Researcher: The binder covers a largely helical face of the ribosomal processing cysteine protease Prp, where hydrophobic side chains are interspersed with small polar ones.

The target sequence is: MINIKKKKNVITISGHANYRDKDDIVCASVSSIMYTSVNALLRFDEKSIEYMDDGNTVTIKVNKDDDITNTLIINMLSLFNELALKYKKNINFEMEEE

The starting design, a 67-residue minibinder, is: DKFFDDFKEAFKKLVDLLKKENDDDEEVEKLFEEIEELFEKAAKNGDVEAVIEANRMILKMILKFES

Predicted starting complex, target first:
């Protein structure tokens, strides 16, 4: 199962989809959206986020509160939510209120 | 750019899997080309709306062609 969680300004993405095999469409979908979003964020402002990948968990720490950064983050999370609705057994999506 | 290279690898995998499930449908290949082109222009021009559109097209492609 892929776990996508947002707590305050920190987003984590971890795990495996277990959809079919190791090169599955669910992992490819999440990765495609994540990489385009991270690329866009860093190209607009290298200080907008901090990105870390320890091999098991990707961590995105949102460091800027501006319209561009917020729009890109909200868009990415919205798409992850839609993927989680399609792949309910393979993606867990949680947003914690603060 | 490392993240753009990582995107291309992941997205190519996604497209190959969708084509396999859909008898190499030419619409899937056309969408792949449109999305990559839109994202490349967005990255070059700093166009936030184009990034959003490209990502939305990725999701629409998944929802239409993955069963």
């Amino acid at each position: 199962m892929i776990n996508i969680k947002k707590k305050k300004n920190v987003i984590t993405i971890s795990g495996h989809a277990n959809y079919r095999d190791k090169d599955d469409i669910v992992c490819a979908s999440v990765s495609s959206i994540m990489y385009t979003s991270v690329n866009a964020l860093l190209r607009f402002d290298e200080k907008s986020i901090e990105y870390m990948d320890d091999g098991n968990t990707v961590t995105i720490k949102v460091n800027k509160d501006d319209d561009i950064t917020n729009t890109l983050i909200i868009n990415m999370l919205s798409l992850f939510n839609e993927l989680a609705l399609k792949y309910k057994k393979n993606i867990n999506f949680e947003m914690e209120e603060e | 750019d490392k993240f753009f290279d990582d995107f291309k690898e992941a997205f190519k995998k996604l497209v190959d899997l969708l084509k396999k499930e859909n008898d190499d449908d030419e619409e899937v290949e056309k969408l792949f080309e449109e999305i990559e082109e839109l994202f490349e222009k967005a990255a070059k021009n700093g166009d936030v709306e184009a990034v959003i559109e490209a990502n939305r097209m990725i999701l629409k492609m998944i929802l239409k062609f993955e069963s």

How do they fit together?

Modeller: Binder helix 1 runs along the target from I25 to L42, helix 2 touches T36, N39 and R43, and helix 3 crosses L72, L79 and L83 toward Y87. All structures and binding effects here are computed from modelled interfaces, not measured. Each candidate is compared with the reference, the best design so far. Swaps are always in the binder, and the residues they touch are the target's.

Researcher: Take F to A at position 7, in helix 1. The phenylalanine rests against target S32 and T36.

Modeller: Computed binding goes down sharply. Alanine touches only Y35. A methyl group probably leaves empty much of the space the ring fills against the target helix.

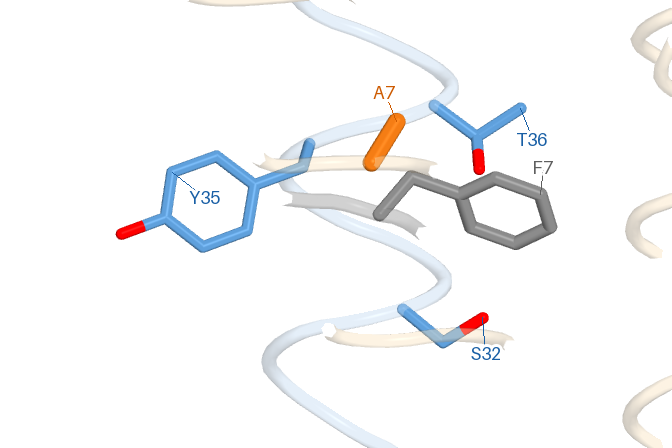
F to A at position 7 beside target S32, Y35 and T36, with the old side chain gray, the new one orange and target residues blue. The close-ups each come from a single predicted structure, whose polar contacts are dashed; the text counts only contacts that most of the models share.

Researcher: What about L to F at position 18, where helix 1 meets target I25?

Modeller: That candidate scores far below the reference. The ring still touches I25, but binder F11 loses its backbone hydrogen bond with target S32, and binder K13 leaves A28. The extra bulk may displace the helix.

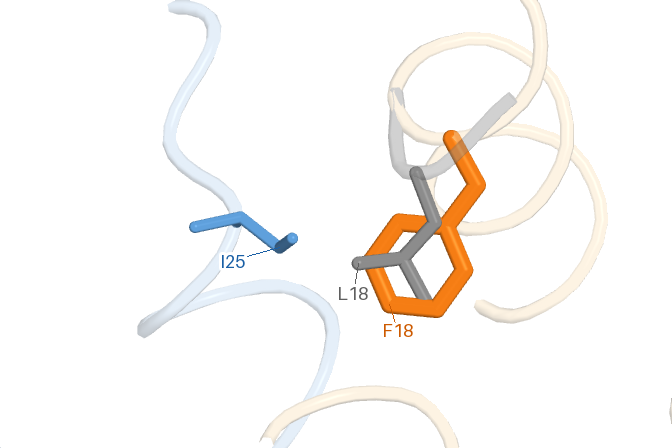
L to F at position 18, with target I25.

Researcher: In helix 3, L63 lies against target K86. What does L to K at position 63 do?

Modeller: Predicted binding is about unchanged. The lysine forms a salt bridge with target E82, while helix 1 loses contacts with I25 and A28. The gain and losses may cancel.

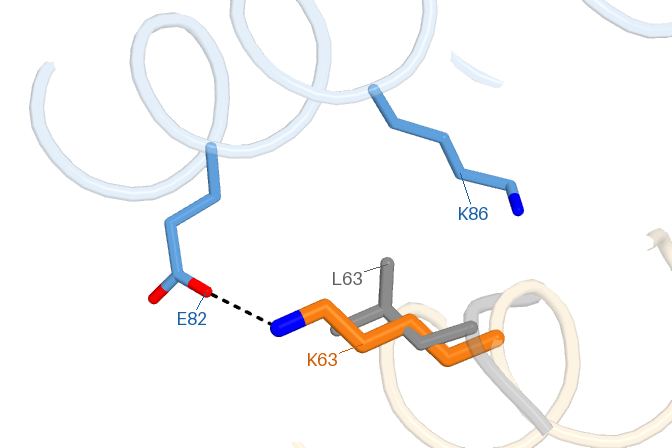
L to K at position 63, with target E82 and K86.

Researcher: Now F to L at position 3 together with F to M at position 7. Binder F3 contacts target V38, N39, L42 and Y51, and F7 contacts S32 and T36.

Modeller: The pair scores level with the reference. Leucine touches Y35 and Y51 and makes a backbone hydrogen bond with N39, while methionine lies against Y35 and T36. These hydrophobic chains seem to offer an alternative fit, though their separate effects are unknown.

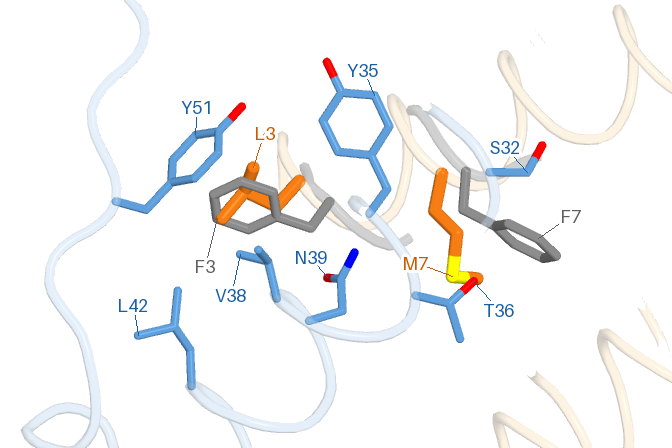
F to L at position 3 and F to M at position 7, with target S32, Y35, T36, V38, N39, L42 and Y51.

Researcher: And K to R at position 13, where the helix 1 lysine touches target A28?

Modeller: Computed binding holds steady. Arginine keeps A28 and also reaches K22. Either long, positive side chain appears to serve at this edge.

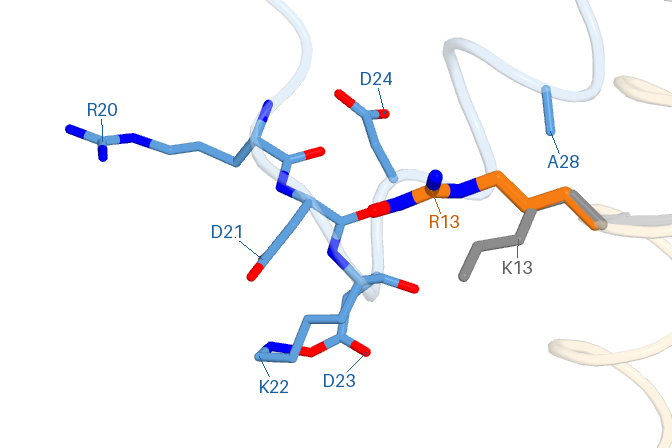
K to R at position 13, with target A28 and the stretch from R20 to D24.

Researcher: At the binder's N-terminus, D1 hydrogen-bonds to target N39. How does D to N at position 1 fare?

Modeller: The modelled interaction is about as strong as before. Asparagine makes the same hydrogen bond, so the negative charge seems dispensable.

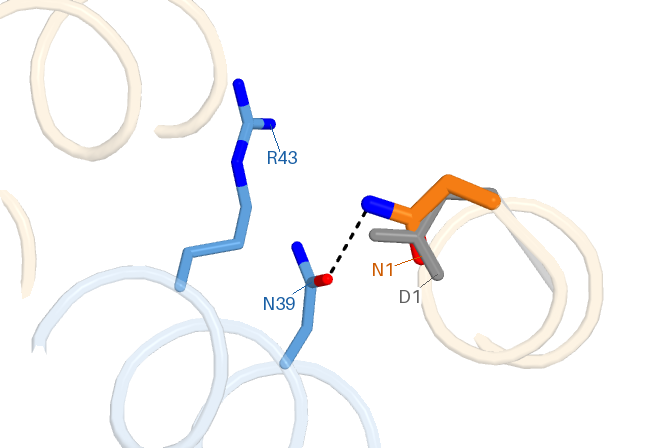
D to N at position 1, with target N39 and R43.

Researcher: At the opposite end is S to W at position 67. The serine has no lasting contact with the target.

Modeller: This is predicted to weaken binding greatly. Tryptophan touches I25 and Y87 and hydrogen-bonds to Y87, but binder E66 loses I25 and binder I62 loses K86. The large ring may crowd its neighbours out of place.

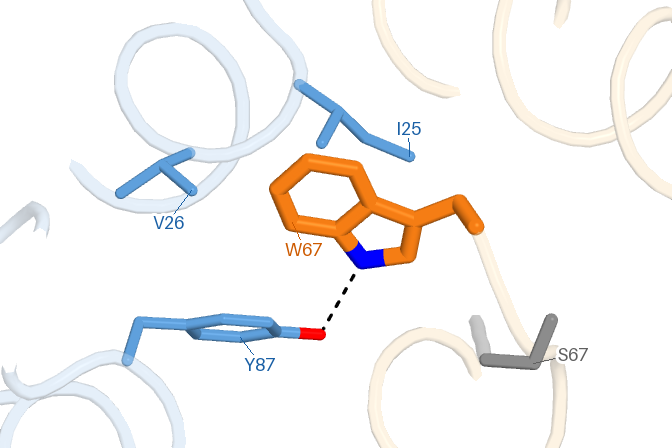
S to W at position 67, with target I25, V26 and Y87.

Researcher: Consider L to M at position 18 with L to H at position 59. The first leucine touches target I25, and the second, in helix 3, sits against L79, E82 and L83.

Modeller: It scores far below the reference, and the predicted arrangement is too uncertain to assign contacts. A polar histidine could be a poor match for the target's leucines, but either swap may be responsible.

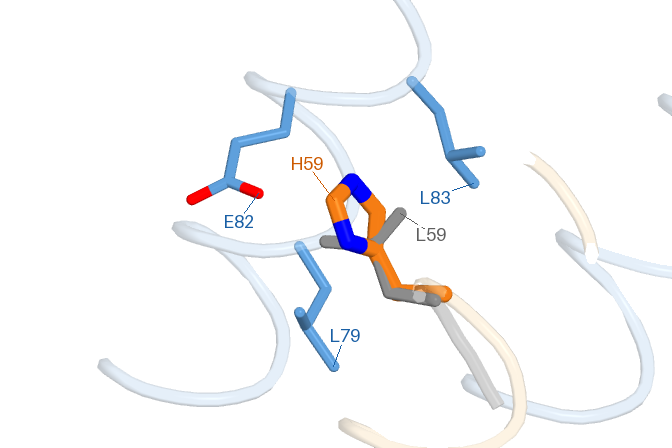
L to H at position 59, with target L79, E82 and L83.

Researcher: In helix 2, F39 leans on target T36 and N39. What happens with F to E at position 39?

Modeller: Computed binding goes up, and this candidate becomes the reference. Glutamate stays against T36 and adds a hydrogen bond to it, while binder F7 gains contact with Y35. The threonine hydroxyl plausibly prefers a partner that accepts a hydrogen bond, which phenylalanine cannot readily do.

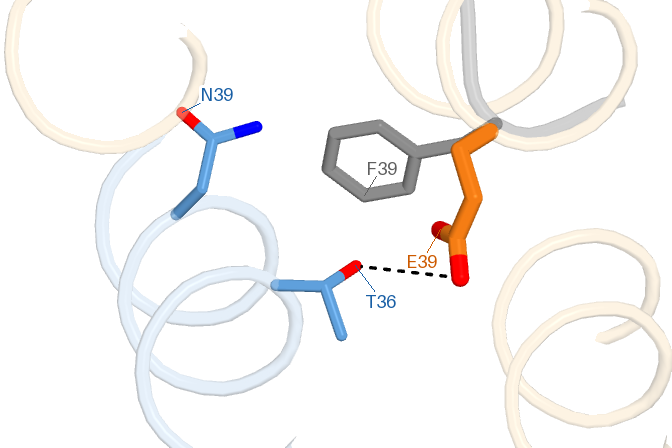
F to E at position 39, with target T36 and N39.

Researcher: With E39 in place, what about F to A at position 7? The ring now spans target S32, Y35 and T36.

Modeller: The modelled interaction gets much weaker here too. Alanine keeps only Y35, and binder E39 no longer nestles against T36. The glutamate apparently cannot make up for the missing ring.

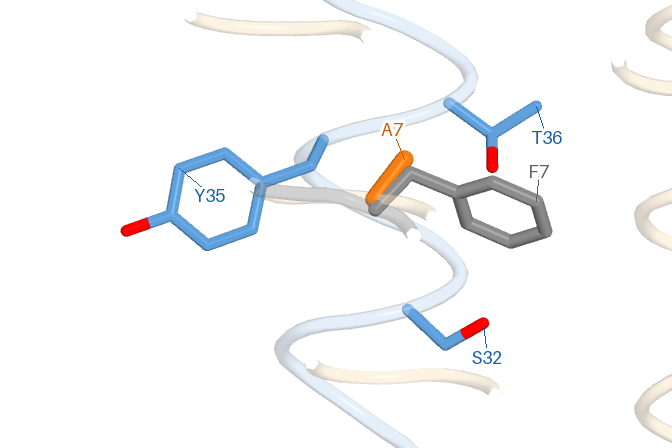
F to A at position 7 in the E39 design, with target S32, Y35 and T36.

Researcher: Take L to H at position 17 plus I to R at position 52. Binder L17, in helix 1, touches target D24 and I25, and I52, in helix 3, touches T71 and N75.

Modeller: Together they are predicted to diminish binding severely. Histidine retains only I25, and arginine only T71. Both replace hydrophobic side chains with polar ones, which may loosen the fit, but their shares cannot be separated.

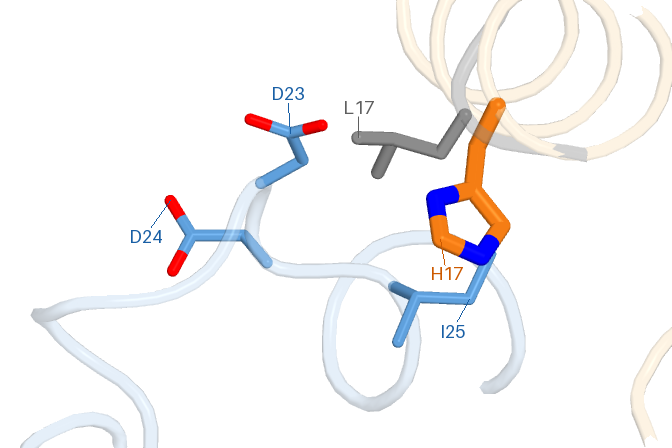
L to H at position 17, with target D23, D24 and I25.

Researcher: What of G to R at position 46 with E to G at position 66, both in loops? The glycine only grazes target F44. The glutamate touches I25 and Y87, hydrogen-bonds to Y87 and has a backbone hydrogen bond with K86.

Modeller: This candidate scores above the reference and replaces it, so both swaps carry forward with E39. Arginine lies against F44 and hydrogen-bonds to the backbone of target R43, while glycine keeps only the K86 backbone bond. Arginine's reach may add grip, or glycine may relax the tail; neither swap is seen alone.

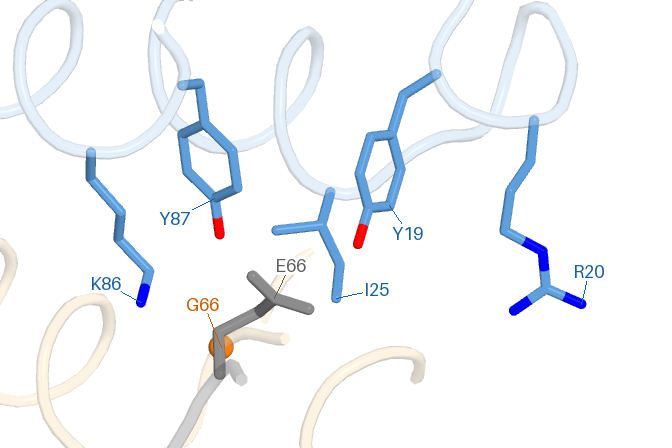
E to G at position 66, with target Y19, R20, I25, K86 and Y87.

Researcher: Then F to M at position 7 with R to K at position 46? The ring touches target S32, Y35 and T36, and the arginine holds F44 and the R43 backbone.

Modeller: Computed binding goes down. Methionine keeps Y35 and T36 but misses S32, and lysine keeps F44 without the hydrogen bond. Methionine is tolerated alongside L3, which casts some suspicion on the lysine, but the surrounding sequence differs.

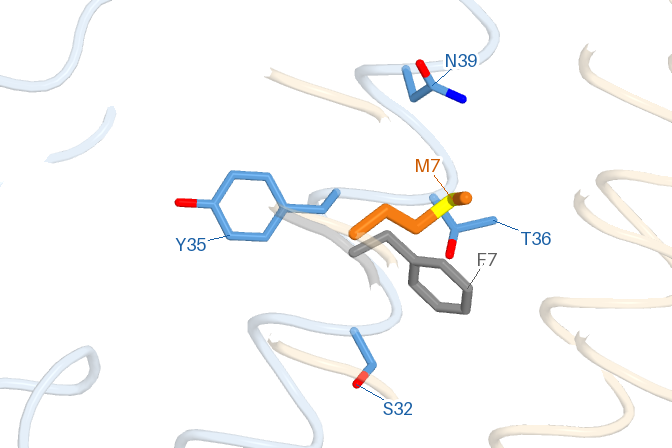
F to M at position 7, with target S32, Y35, T36 and N39.

Researcher: How about F to H at position 3, where the ring sits among target V38, N39, L42 and Y51?

Modeller: The modelled interaction gets far weaker. Histidine touches the same residues, so its contacts alone don't explain the drop. Burying a polar ring in this mostly hydrophobic patch is probably costly, and binder E39 also loses its hydrogen bond to T36.

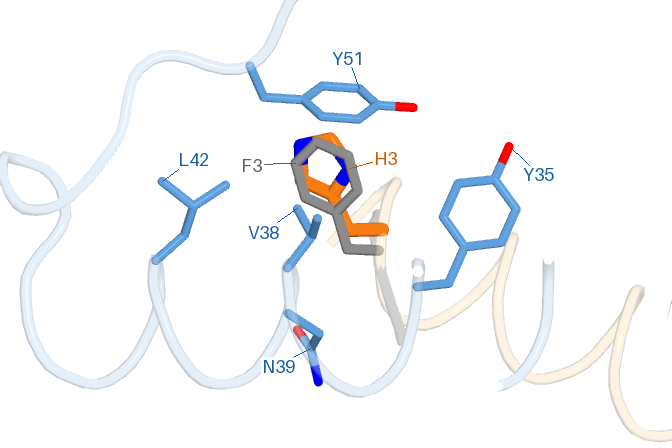
F to H at position 3, with target Y35, V38, N39, L42 and Y51.

Researcher: Suppose it is F to V at position 7, replacing the ring against target S32, Y35 and T36.

Modeller: That lands far below the reference in score. Valine touches Y35 and N39 but neither S32 nor T36, and binder F3 slips off L42. A short, branched chain seems unable to cover this site.

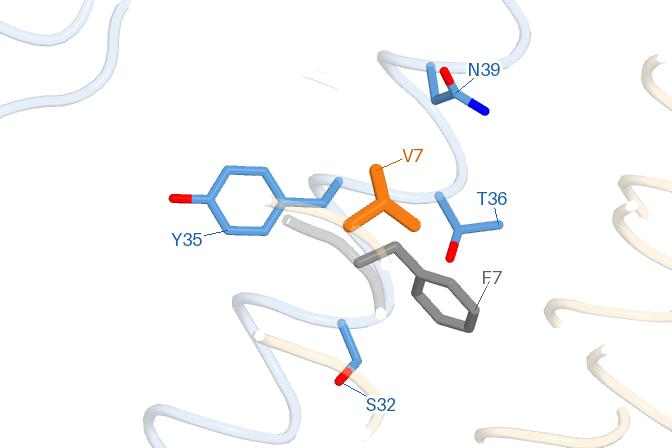
F to V at position 7, with target S32, Y35, T36 and N39.

Researcher: And L to H at position 17 with E to G at position 39? The leucine touches target D24 and I25, and the glutamate is hydrogen-bonded to T36.

Modeller: Computed binding goes down steeply. Histidine keeps both neighbours, but glycine has no stable target contact, and binder F7 loses T36 too. Uncovering T36 is a likely cost, and glycine may destabilize helix 2. Histidine could also contribute, since both candidates carrying H17 score poorly.

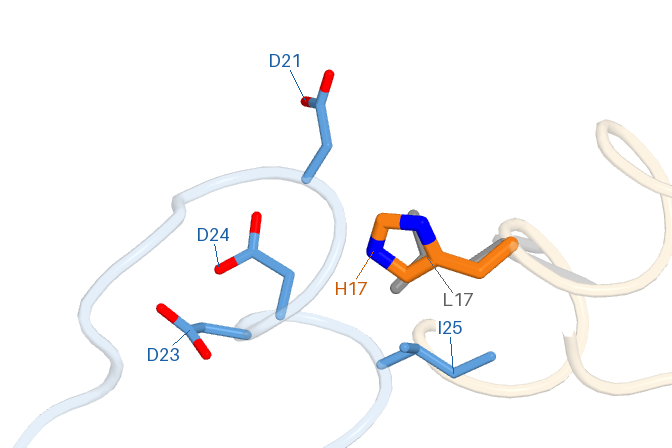
L to H at position 17, with target D21, D23, D24 and I25.

Researcher: What about F to M at position 4 with L to M at position 59? Binder F4, in helix 1, just brushes target N39, while L59 meets L79, E82 and L83.

Modeller: Predicted binding stays about the same. M4 settles against N39, and M59 keeps the leucine's partners. Methionine seems to preserve the hydrophobic cover over L79 and L83.

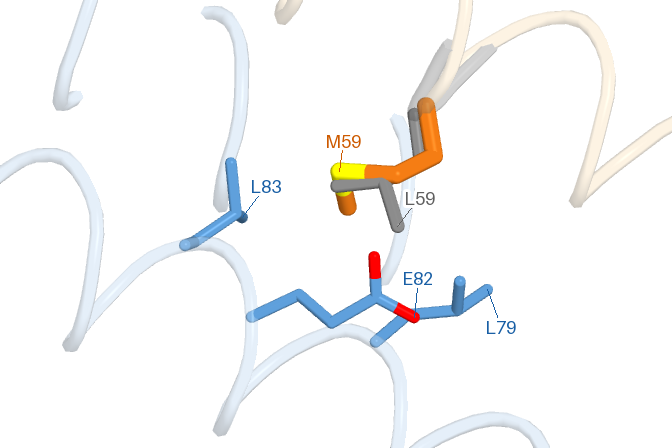
L to M at position 59, with target L79, E82 and L83.

Researcher: And F to L at position 7, again in place of the ring on target S32, Y35 and T36?

Modeller: It is predicted to weaken binding markedly. Leucine keeps Y35 and T36 but not S32, and binder R46 loses its hydrogen bond to the target backbone. Methionine misses S32 too, at less apparent cost, so shape and flexibility probably matter as well as that contact.

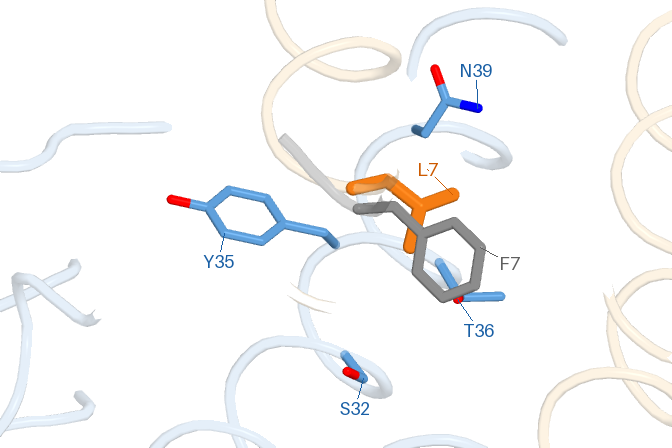
F to L at position 7, with target S32, Y35, T36 and N39.

Researcher: Which design comes out best overall?

Modeller: The one with F to E at position 39, G to R at position 46 and E to G at position 66. It scores far above the start, and its modelled interface is confident.

Its sequence is: DKFFDDFKEAFKKLVDLLKKENDDDEEVEKLFEEIEELEEKAAKNRDVEAVIEANRMILKMILKFGS

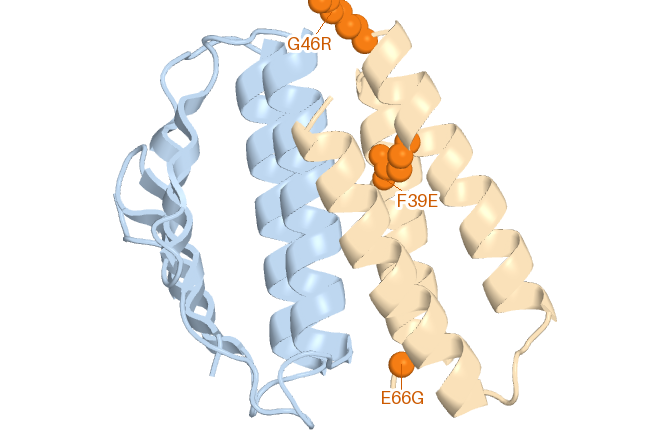
The final complex, with the target pale blue, the binder pale orange and side chains that differ from the start as orange spheres.

Researcher: So what does this target want from a binder?

Modeller: The predictions favor phenylalanine at binder position 7, across target S32, Y35 and T36, and a hydrophobic side chain at position 3, by V38, L42 and Y51. At position 39 they favor glutamate, hydrogen-bonded to T36. Arginine at position 46, reaching target F44 and the R43 backbone, is favored together with glycine at 66. Leucine or methionine at position 59 covers L79 and L83, while the swaps at positions 1, 13 and 63 make little difference.

The predictions argue against alanine, valine or leucine at position 7, histidine at 3, and bulky rings near target I25, whether phenylalanine at 18 or tryptophan at 67. Histidine at 17 or 59, arginine at 52 and glycine at 39 are also suspect, though each appears only in paired swaps.